The site on this RelE/ParE family toxin, from a type II toxin-antitoxin system, poses a mixed chemical problem. A loop and neighbouring helices set acidic and basic side chains among hydrophobic ones, so a binder must cover nonpolar surface without leaving buried charges unpaired.

Target sequence: MREIVFYESDLGNKPVEEFLDNLDPAPRAKVVRTLELLRAQHIVPSKFWQKLSGTNLWELRVEYAGNIYRLLAATAKGNRVILVHGFQKKSQKTPRQDMEIAEQRQKGYLQTHGYL

Starting antibody Fv: VH: EVQLQESGPSLVKPSQTLSLTCSVTGDSITSDWWSWIRKFPGNKLEYMGYINYDGSTKYHPSLKSRISITRDTSKNQHYLQLSSVTTEDTATYYCANRNKDYWGEGTLVTVSA VL: DIVLTQSPATLSVTPGDSVSLSCRASQSVIQDLHWYQQKSHESPRLLIKYASLRTSGIPSRFSGSGSGTDFTLSINSVETEDFGMYFCQQINKFPATFGGGTKLEIK

Predicted starting complex, target first:
């Protein structure tokens, strides 16, 4: 089983929790349910959870009513999954900007919480 | 609903210590980070510092030698002390939570001889 | 300290106009930027979190965009209650500095 951790910055910023709180209740519930699948299931289908090639990031993939939601995550010691960035995908192209946000937060987290 | 209210003297003399209280209702002060912000005449806002979940603090470098933020968890209050004030410290002082979705009403403090 | 430069300093408009307010950071703040409204004799009101997330209860005519160093607050069809000061604040690095503000006033 995995431990799901929400990123918090040195200033107490909780951007992924704020992203989820900003979603309408129905898509939010589906993202939360998919996170519970990730937490509880030993094997998670790649349609929901996939490692991003060439990175140390993983992506949780959720679709609701034609809208695409993504949570980017880092993994850490103790089967921890640290959710570092959430966004709604508005195009089919790879979101380099979102990847950079996630990588900067991952770096910050590991520098202060390496083995949490 | 979380509510914040600043209280303290509205007039302080130069060289004295400015002391303000932020009273919080609707949540425990140990469940959030709390900030002090001031607005100078001319609409300039300055972030002064914070106190986090465990009572640790961080202060704006320009204020570091003069500022103290403390709390009393039993009263659900946090406090600002600013020592050696000058007329340049005249401002409206606000307390707010980390996400800034809750602000106090603000209290004008005038530093004048 | 990260400096936030807001422009214009004053924006004079007629109700119904659509406007954009600029906030530029001296270095990247990623998306860690908030927008506030402050009317006369009121506390700041959080409009937009993390560059683009509208706070609950904020009208949909307010929207935010940007990342890195260049950020925009847009107000589509300004209403009479929208006049006042607008501030950006970066929350990426301590101290969490504010911009100098843009005054939105009636023409």

All structures and binding effects here are computed, and only experiments could confirm them. Numbering is sequential along each chain. Binder residues carry VH or VL, and unprefixed residues are the target's. Each mutant is built on and compared with the incumbent, the best design so far.

## Mutant 1

Q: Is VH W33L/VL A96L a stronger binder than the starting design?

A: Yes, it is predicted to be stronger, and becomes the incumbent. VH W33 rested against L11 and G12, whereas its replacement makes no lasting contact. VL L96 newly grazes L11. Redistributing bulk may suit this loop, but neither change can be credited alone.

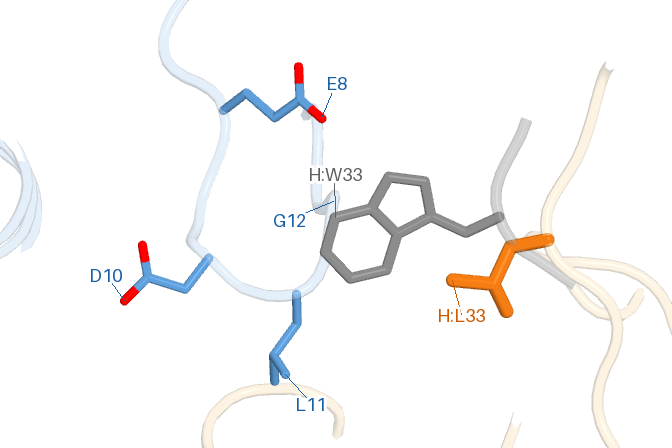
VH W33L near E8, D10, L11 and G12, with the old side chain gray, the new one orange and target residues blue. Dashes in these pictures mark polar contacts in a single prediction; the text goes by what most predictions agree on, which may be fewer bonds.

## Mutant 2

Q: Would VL S28H/L53R hurt how this binder sticks to the target?

A: Yes, it is predicted to hurt badly. VL S28 only skimmed Q104, while VL L53 lay against E18 and N22. The mutant cannot be placed reliably, so contacts do not explain the loss.

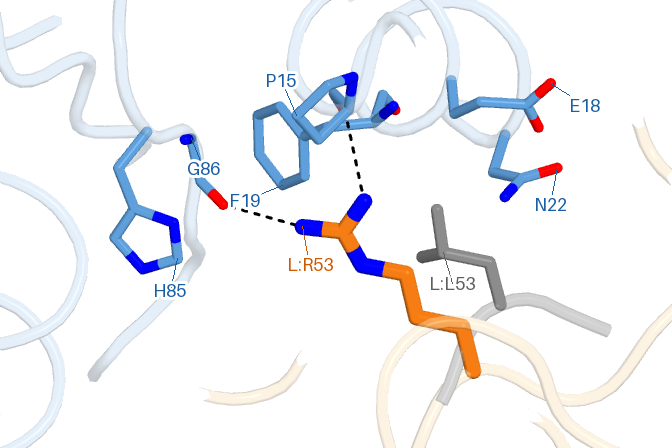
VL L53R near P15, E18, F19, N22 and H85.

## Mutant 3

Q: Which direction does affinity move with VH K58R/VL L33F?

A: Upward, in the prediction, and both changes are kept. VH R58 forms a salt bridge with D10, where lysine had no stable partner. Arginine's reach may explain the gain, although VL position 33, off the target before and after, could contribute indirectly.

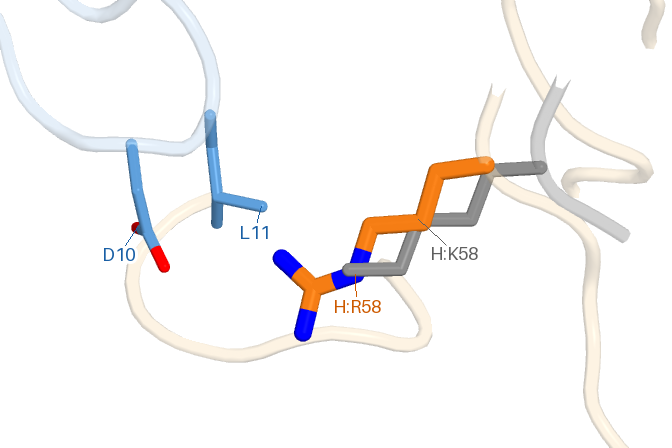
VH K58R near D10 and L11.

## Mutant 4

Q: Does VL K49N/Y50F represent an improvement in binding?

A: No, a large predicted regression. The VL K49 salt bridge to E18 becomes a neutral hydrogen bond. VL F50 preserves the ring packing but lacks the hydroxyl that presumably bonded to the K14 backbone. VL R54 also loses its backbone bond to N22. These polar losses probably add up.

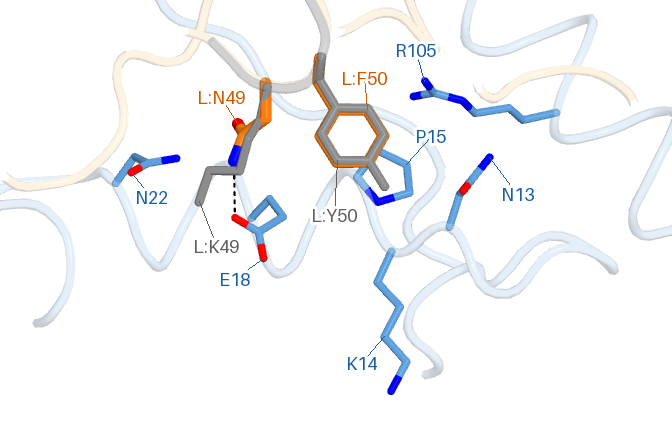
VL K49N/Y50F near N13, K14, P15, E18 and N22.

## Mutant 5

Q: Is VH D32G/K100Y a stronger binder than the incumbent?

A: No, it is modelled as equivalent, so the incumbent stays. Neither position engages the target before or after. VH R98 loses its hydrogen bond to the G12 backbone at no apparent net cost.

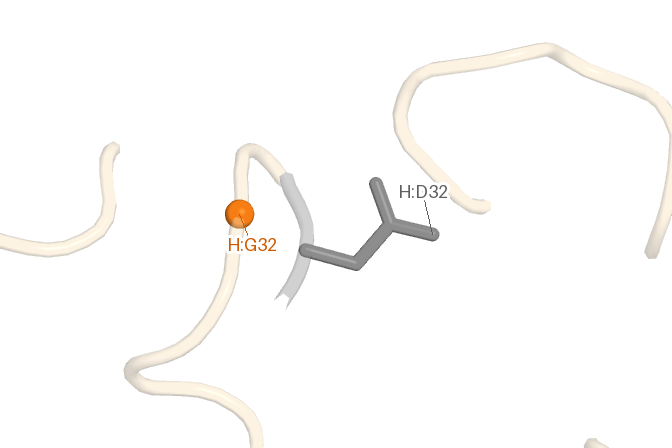
VH D32G, with no target residue close enough to draw.

## Mutant 6

Q: Would VH R58Y/VL L53S hurt binding?

A: Yes, severe harm is predicted. Tyrosine lacks the charge that paired VH R58 with D10, and serine offers less surface than VL L53 presented to E18 and N22. Either could matter, but no trustworthy bound structure emerges.

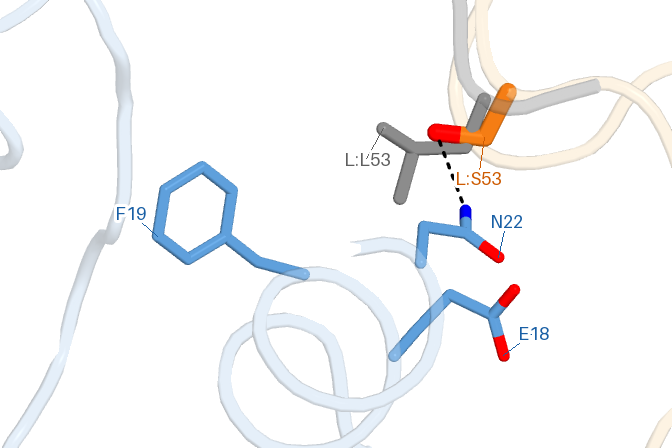
VL L53S near E18, F19 and N22.

## Mutant 7

Q: Which way does affinity move with VL K49P/F94I?

A: Sharply downward, by computation. VL P49 still touches E18 but cannot form the salt bridge, while VL I94 keeps phenylalanine's contact with L11. The lost charge is a plausible cause, and proline may also distort the framework.

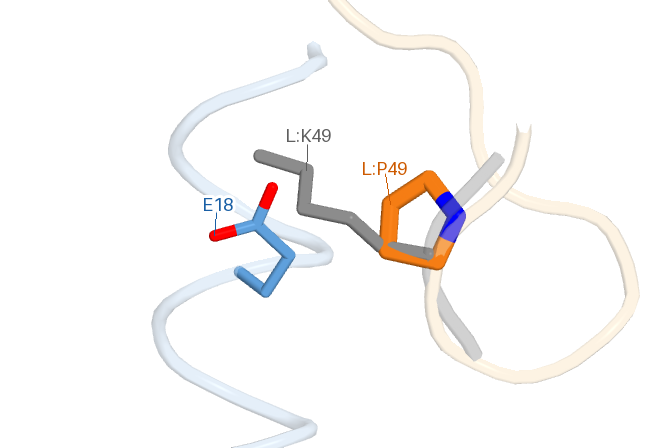
VL K49P near E18.

## Mutant 8

Q: Does VL I91R/L96M improve binding?

A: No, a major regression is expected. VL I91 sat against N13 and bonded to it through its backbone, while VL L96 brushed L11. A long, charged arginine may fit poorly here, though the mutant's placement is too uncertain to tell.

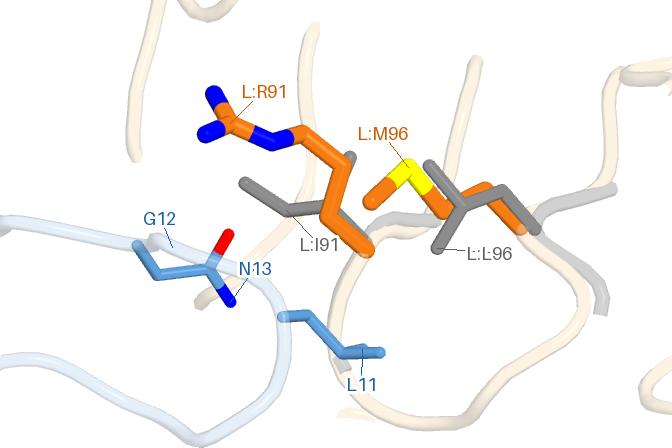
VL I91R/L96M laid onto the incumbent's pose, near L11, G12 and N13.

## Mutant 9

Q: Is VH N99G/VL L53I a stronger binder than the incumbent?

A: No, it is predicted to be weaker. Glycine removes the VH N99 hydrogen bond to E18, and VH R98 loses its bond to G12. VL I53 adds F19 to its contacts with E18 and N22, apparently without compensating.

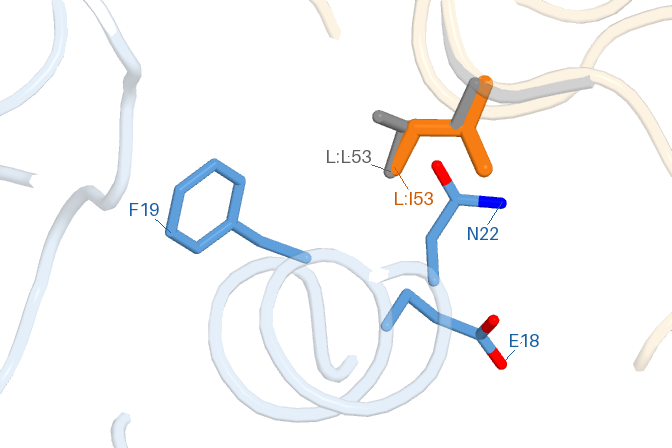
VL L53I near E18, F19 and N22.

## Mutant 10

Q: Would VL Q31I/L53M hurt the binder's hold on the target?

A: Yes, it is expected to hurt greatly. VL Q31 leaned on I101, and VL L53 on E18 and N22. Both replacements are hydrophobic, but without a dependable model of the complex the loss remains unexplained.

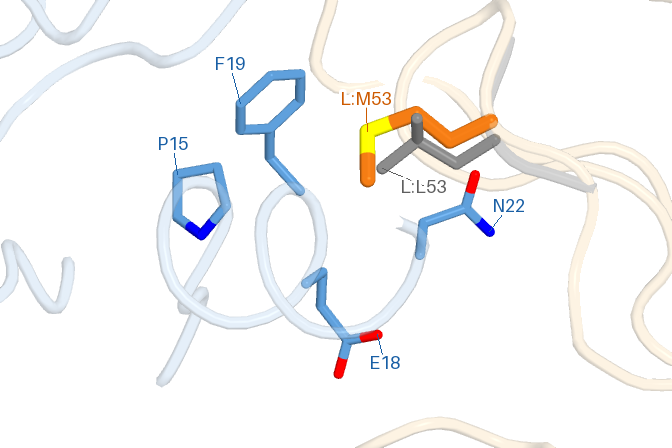
VL L53M laid onto the incumbent's pose, near P15, E18, F19 and N22.

## Mutant 11

Q: Where does affinity go with VL Y50R/R54H?

A: Steeply downward, in the prediction. VL Y50 covered N13, P15 and E18 and bonded to the K14 backbone, while the VL R54 backbone bonded to N22. The new contacts are uncertain, but losing the tyrosine is a reasonable suspect.

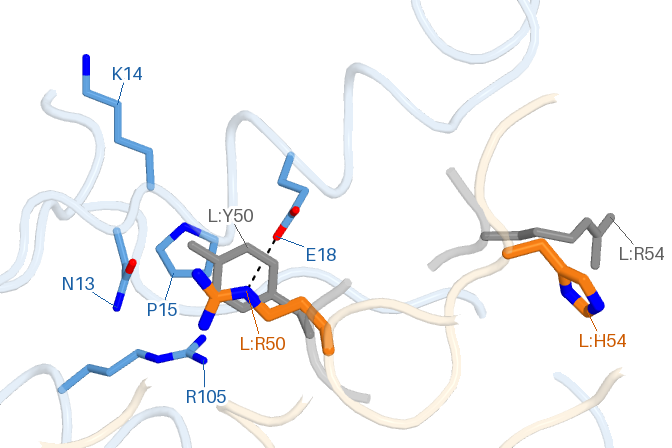
VL Y50R/R54H near N13, K14, P15, E18 and R105.

## Mutant 12

Q: Does VH R98N/VL Q31N represent an improvement in binding?

A: Yes, a predicted improvement, and it becomes the incumbent. VH N98 keeps the hydrogen bond to the G12 backbone, giving up some packing but removing a positive charge beside K14. VL N31 stays against I101 and gains a hydrogen bond to R105. Reduced repulsion, the new bond or both may be responsible.

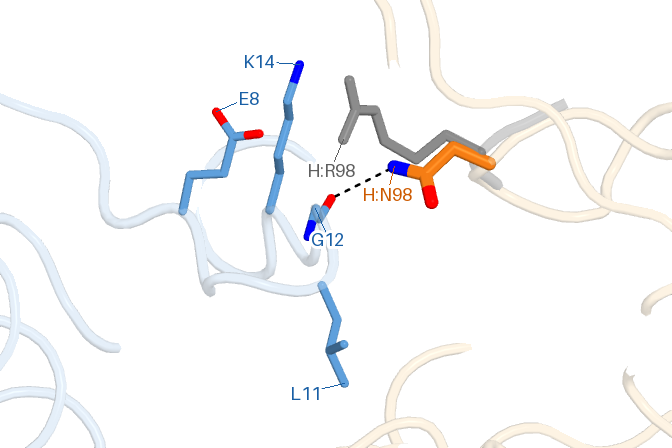
VH R98N near E8, L11, G12 and K14.

## Mutant 13

Q: Is VH L33Y/N98R a stronger binder than the incumbent?

A: No, it is computed to be equivalent and is not kept. VH Y33 covers L11 and G12, where leucine only grazed L11. VH R98 trades the G12 bond for bonds to the L11 backbone and N13, and VH R58 regains a D10 salt bridge that had lapsed in the incumbent. Extra contacts need not bring a net gain.

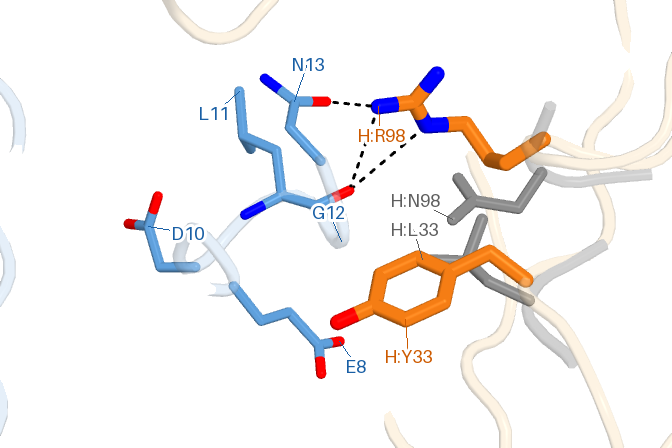
VH L33Y/N98R near D10, L11, G12 and N13.

## Mutant 14

Q: Would VH N99K/VL L53M hurt binding?

A: No, little effect is predicted, and the incumbent stays. VH K99 replaces the hydrogen bond to E18 with packing and forms a salt bridge with D21. VL M53 keeps F19 and N22, but both it and VL K49 stop packing against E18. Gains and losses may cancel.

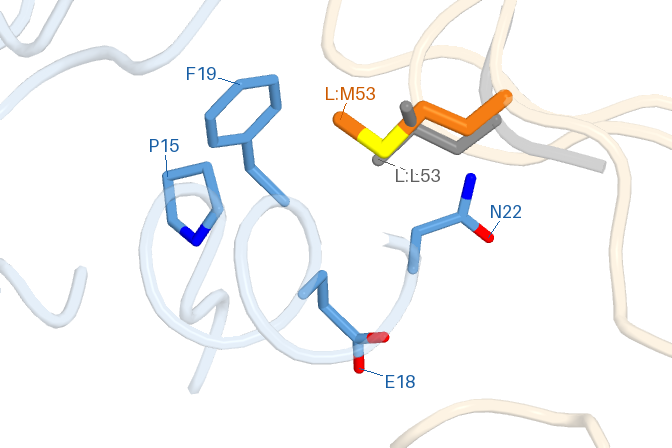
VL L53M near P15, E18, F19 and N22.

## Mutant 15

Q: Which direction does affinity move with VH N98D/VL R54I?

A: Far downward, as modelled. VH D98 loses the G12 backbone bond, perhaps because aspartate lacks asparagine's hydrogen-bond donor. VL I54 merely brushes N22, where a backbone bond stood before. Their shares of the loss cannot be separated.

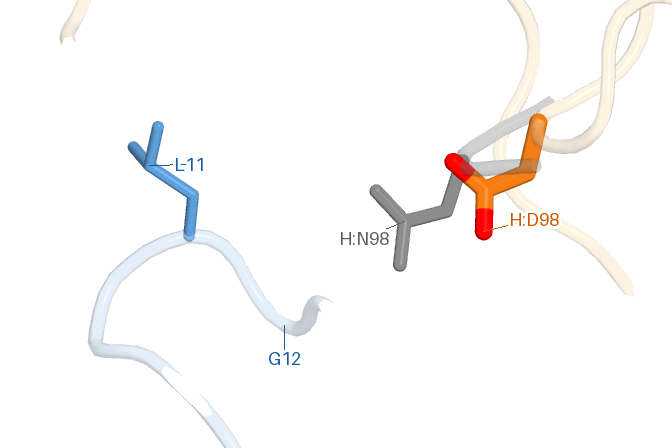
VH N98D near L11 and G12.

## Mutant 16

Q: Does VL N31D/K49D improve binding?

A: No, a large regression is predicted. VL N31 contacted I101 and R105, and VL K49 paired with E18. An acid facing E18 would probably repel it, although no reliable bound arrangement confirms this.

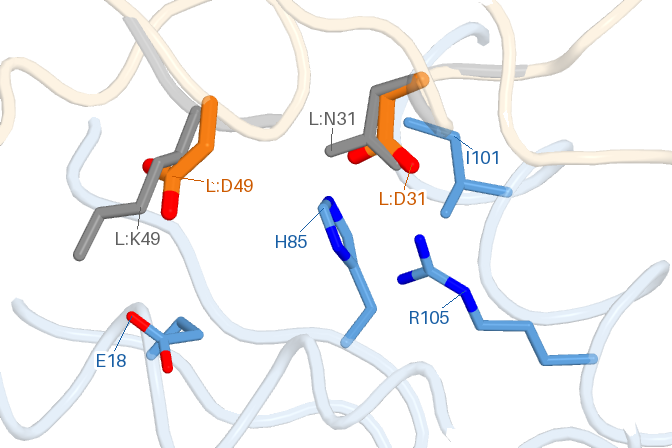
VL N31D/K49D laid onto the incumbent's pose, near E18, H85, I101 and R105.

## Mutant 17

Q: Is VL D32E/Y50A a stronger binder than the incumbent?

A: No, it is predicted to be much weaker. VL E32 preserves the R105 salt bridge, but VL A50 loses tyrosine's contacts with K14, P15 and E18. VL L53 leaves E18 and F19, and VL I30 leaves R105, while VL N92 gains a bond to Q104. The missing tyrosine seems the likelier cause.

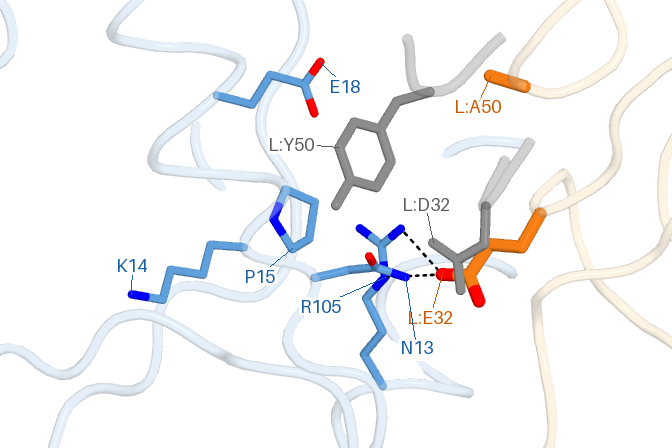
VL D32E/Y50A near K14, P15, E18 and R105.

## Mutant 18

Q: Would VL I30W/K49R hurt how this binder sticks?

A: Yes, it is predicted to hurt severely. VL I30 fitted against I101, Q104 and R105, and VL K49 paired with E18. Tryptophan may be too bulky, or arginine the wrong shape despite its charge, but the mutant's contacts are unresolved.

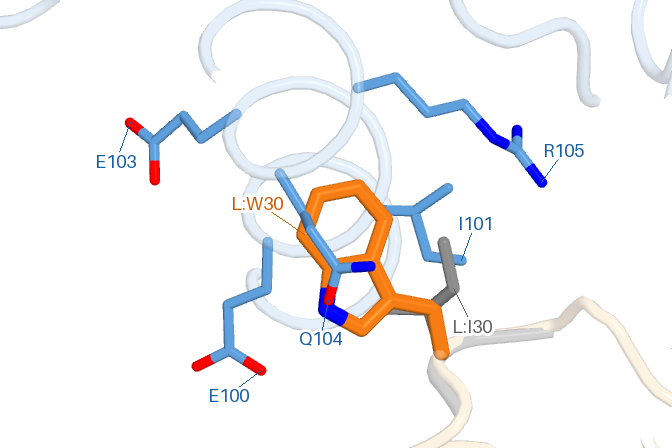
VL I30W laid onto the incumbent's pose, near E100, I101, Q104 and R105.

## The final design

The best design is mutant 12, predicted to bind far better than the start. It carries VH W33L/K58R/R98N and VL Q31N/L33F/A96L.

Final sequence: VH: EVQLQESGPSLVKPSQTLSLTCSVTGDSITSDLWSWIRKFPGNKLEYMGYINYDGSTRYHPSLKSRISITRDTSKNQHYLQLSSVTTEDTATYYCANNNKDYWGEGTLVTVSA VL: DIVLTQSPATLSVTPGDSVSLSCRASQSVINDFHWYQQKSHESPRLLIKYASLRTSGIPSRFSGSGSGTDFTLSINSVETEDFGMYFCQQINKFPLTFGGGTKLEIK

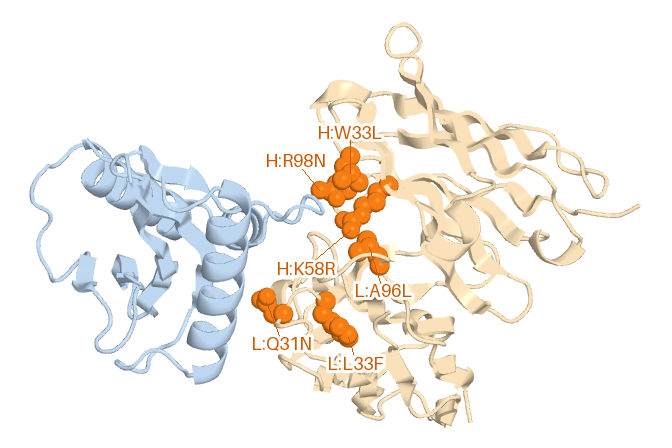
The final complex, with the target pale blue, the binder pale orange and side chains that differ from the start as orange spheres.

## What this target wants

The predictions favor an interface carried mainly by VL. Around E18, they favor lysine at VL 49 for the salt bridge, tyrosine at VL 50 for packing and a bond to the K14 backbone, and leucine at VL 53 against F19 and N22. VH 99 suits asparagine, with lysine tolerated in one pairing.

On the helix bearing I101 and R105, they favor a moderate hydrophobe at VL 30, a short amide at VL 31 and an acid at VL 32. Along the loop, VL F94 covers L11, the VL I91 backbone bonds to N13, and VH 98 suits a hydrogen-bond donor. VH R58 can reach D10, though that bridge is absent from the final model.

Because changes came in pairs, individual blame is inferred. The predictions argue against replacing VL K49 or Y50, enlarging VL 30 or 91, putting arginine or serine at VL 53, and placing an acid at VH 98 or glycine at VH 99.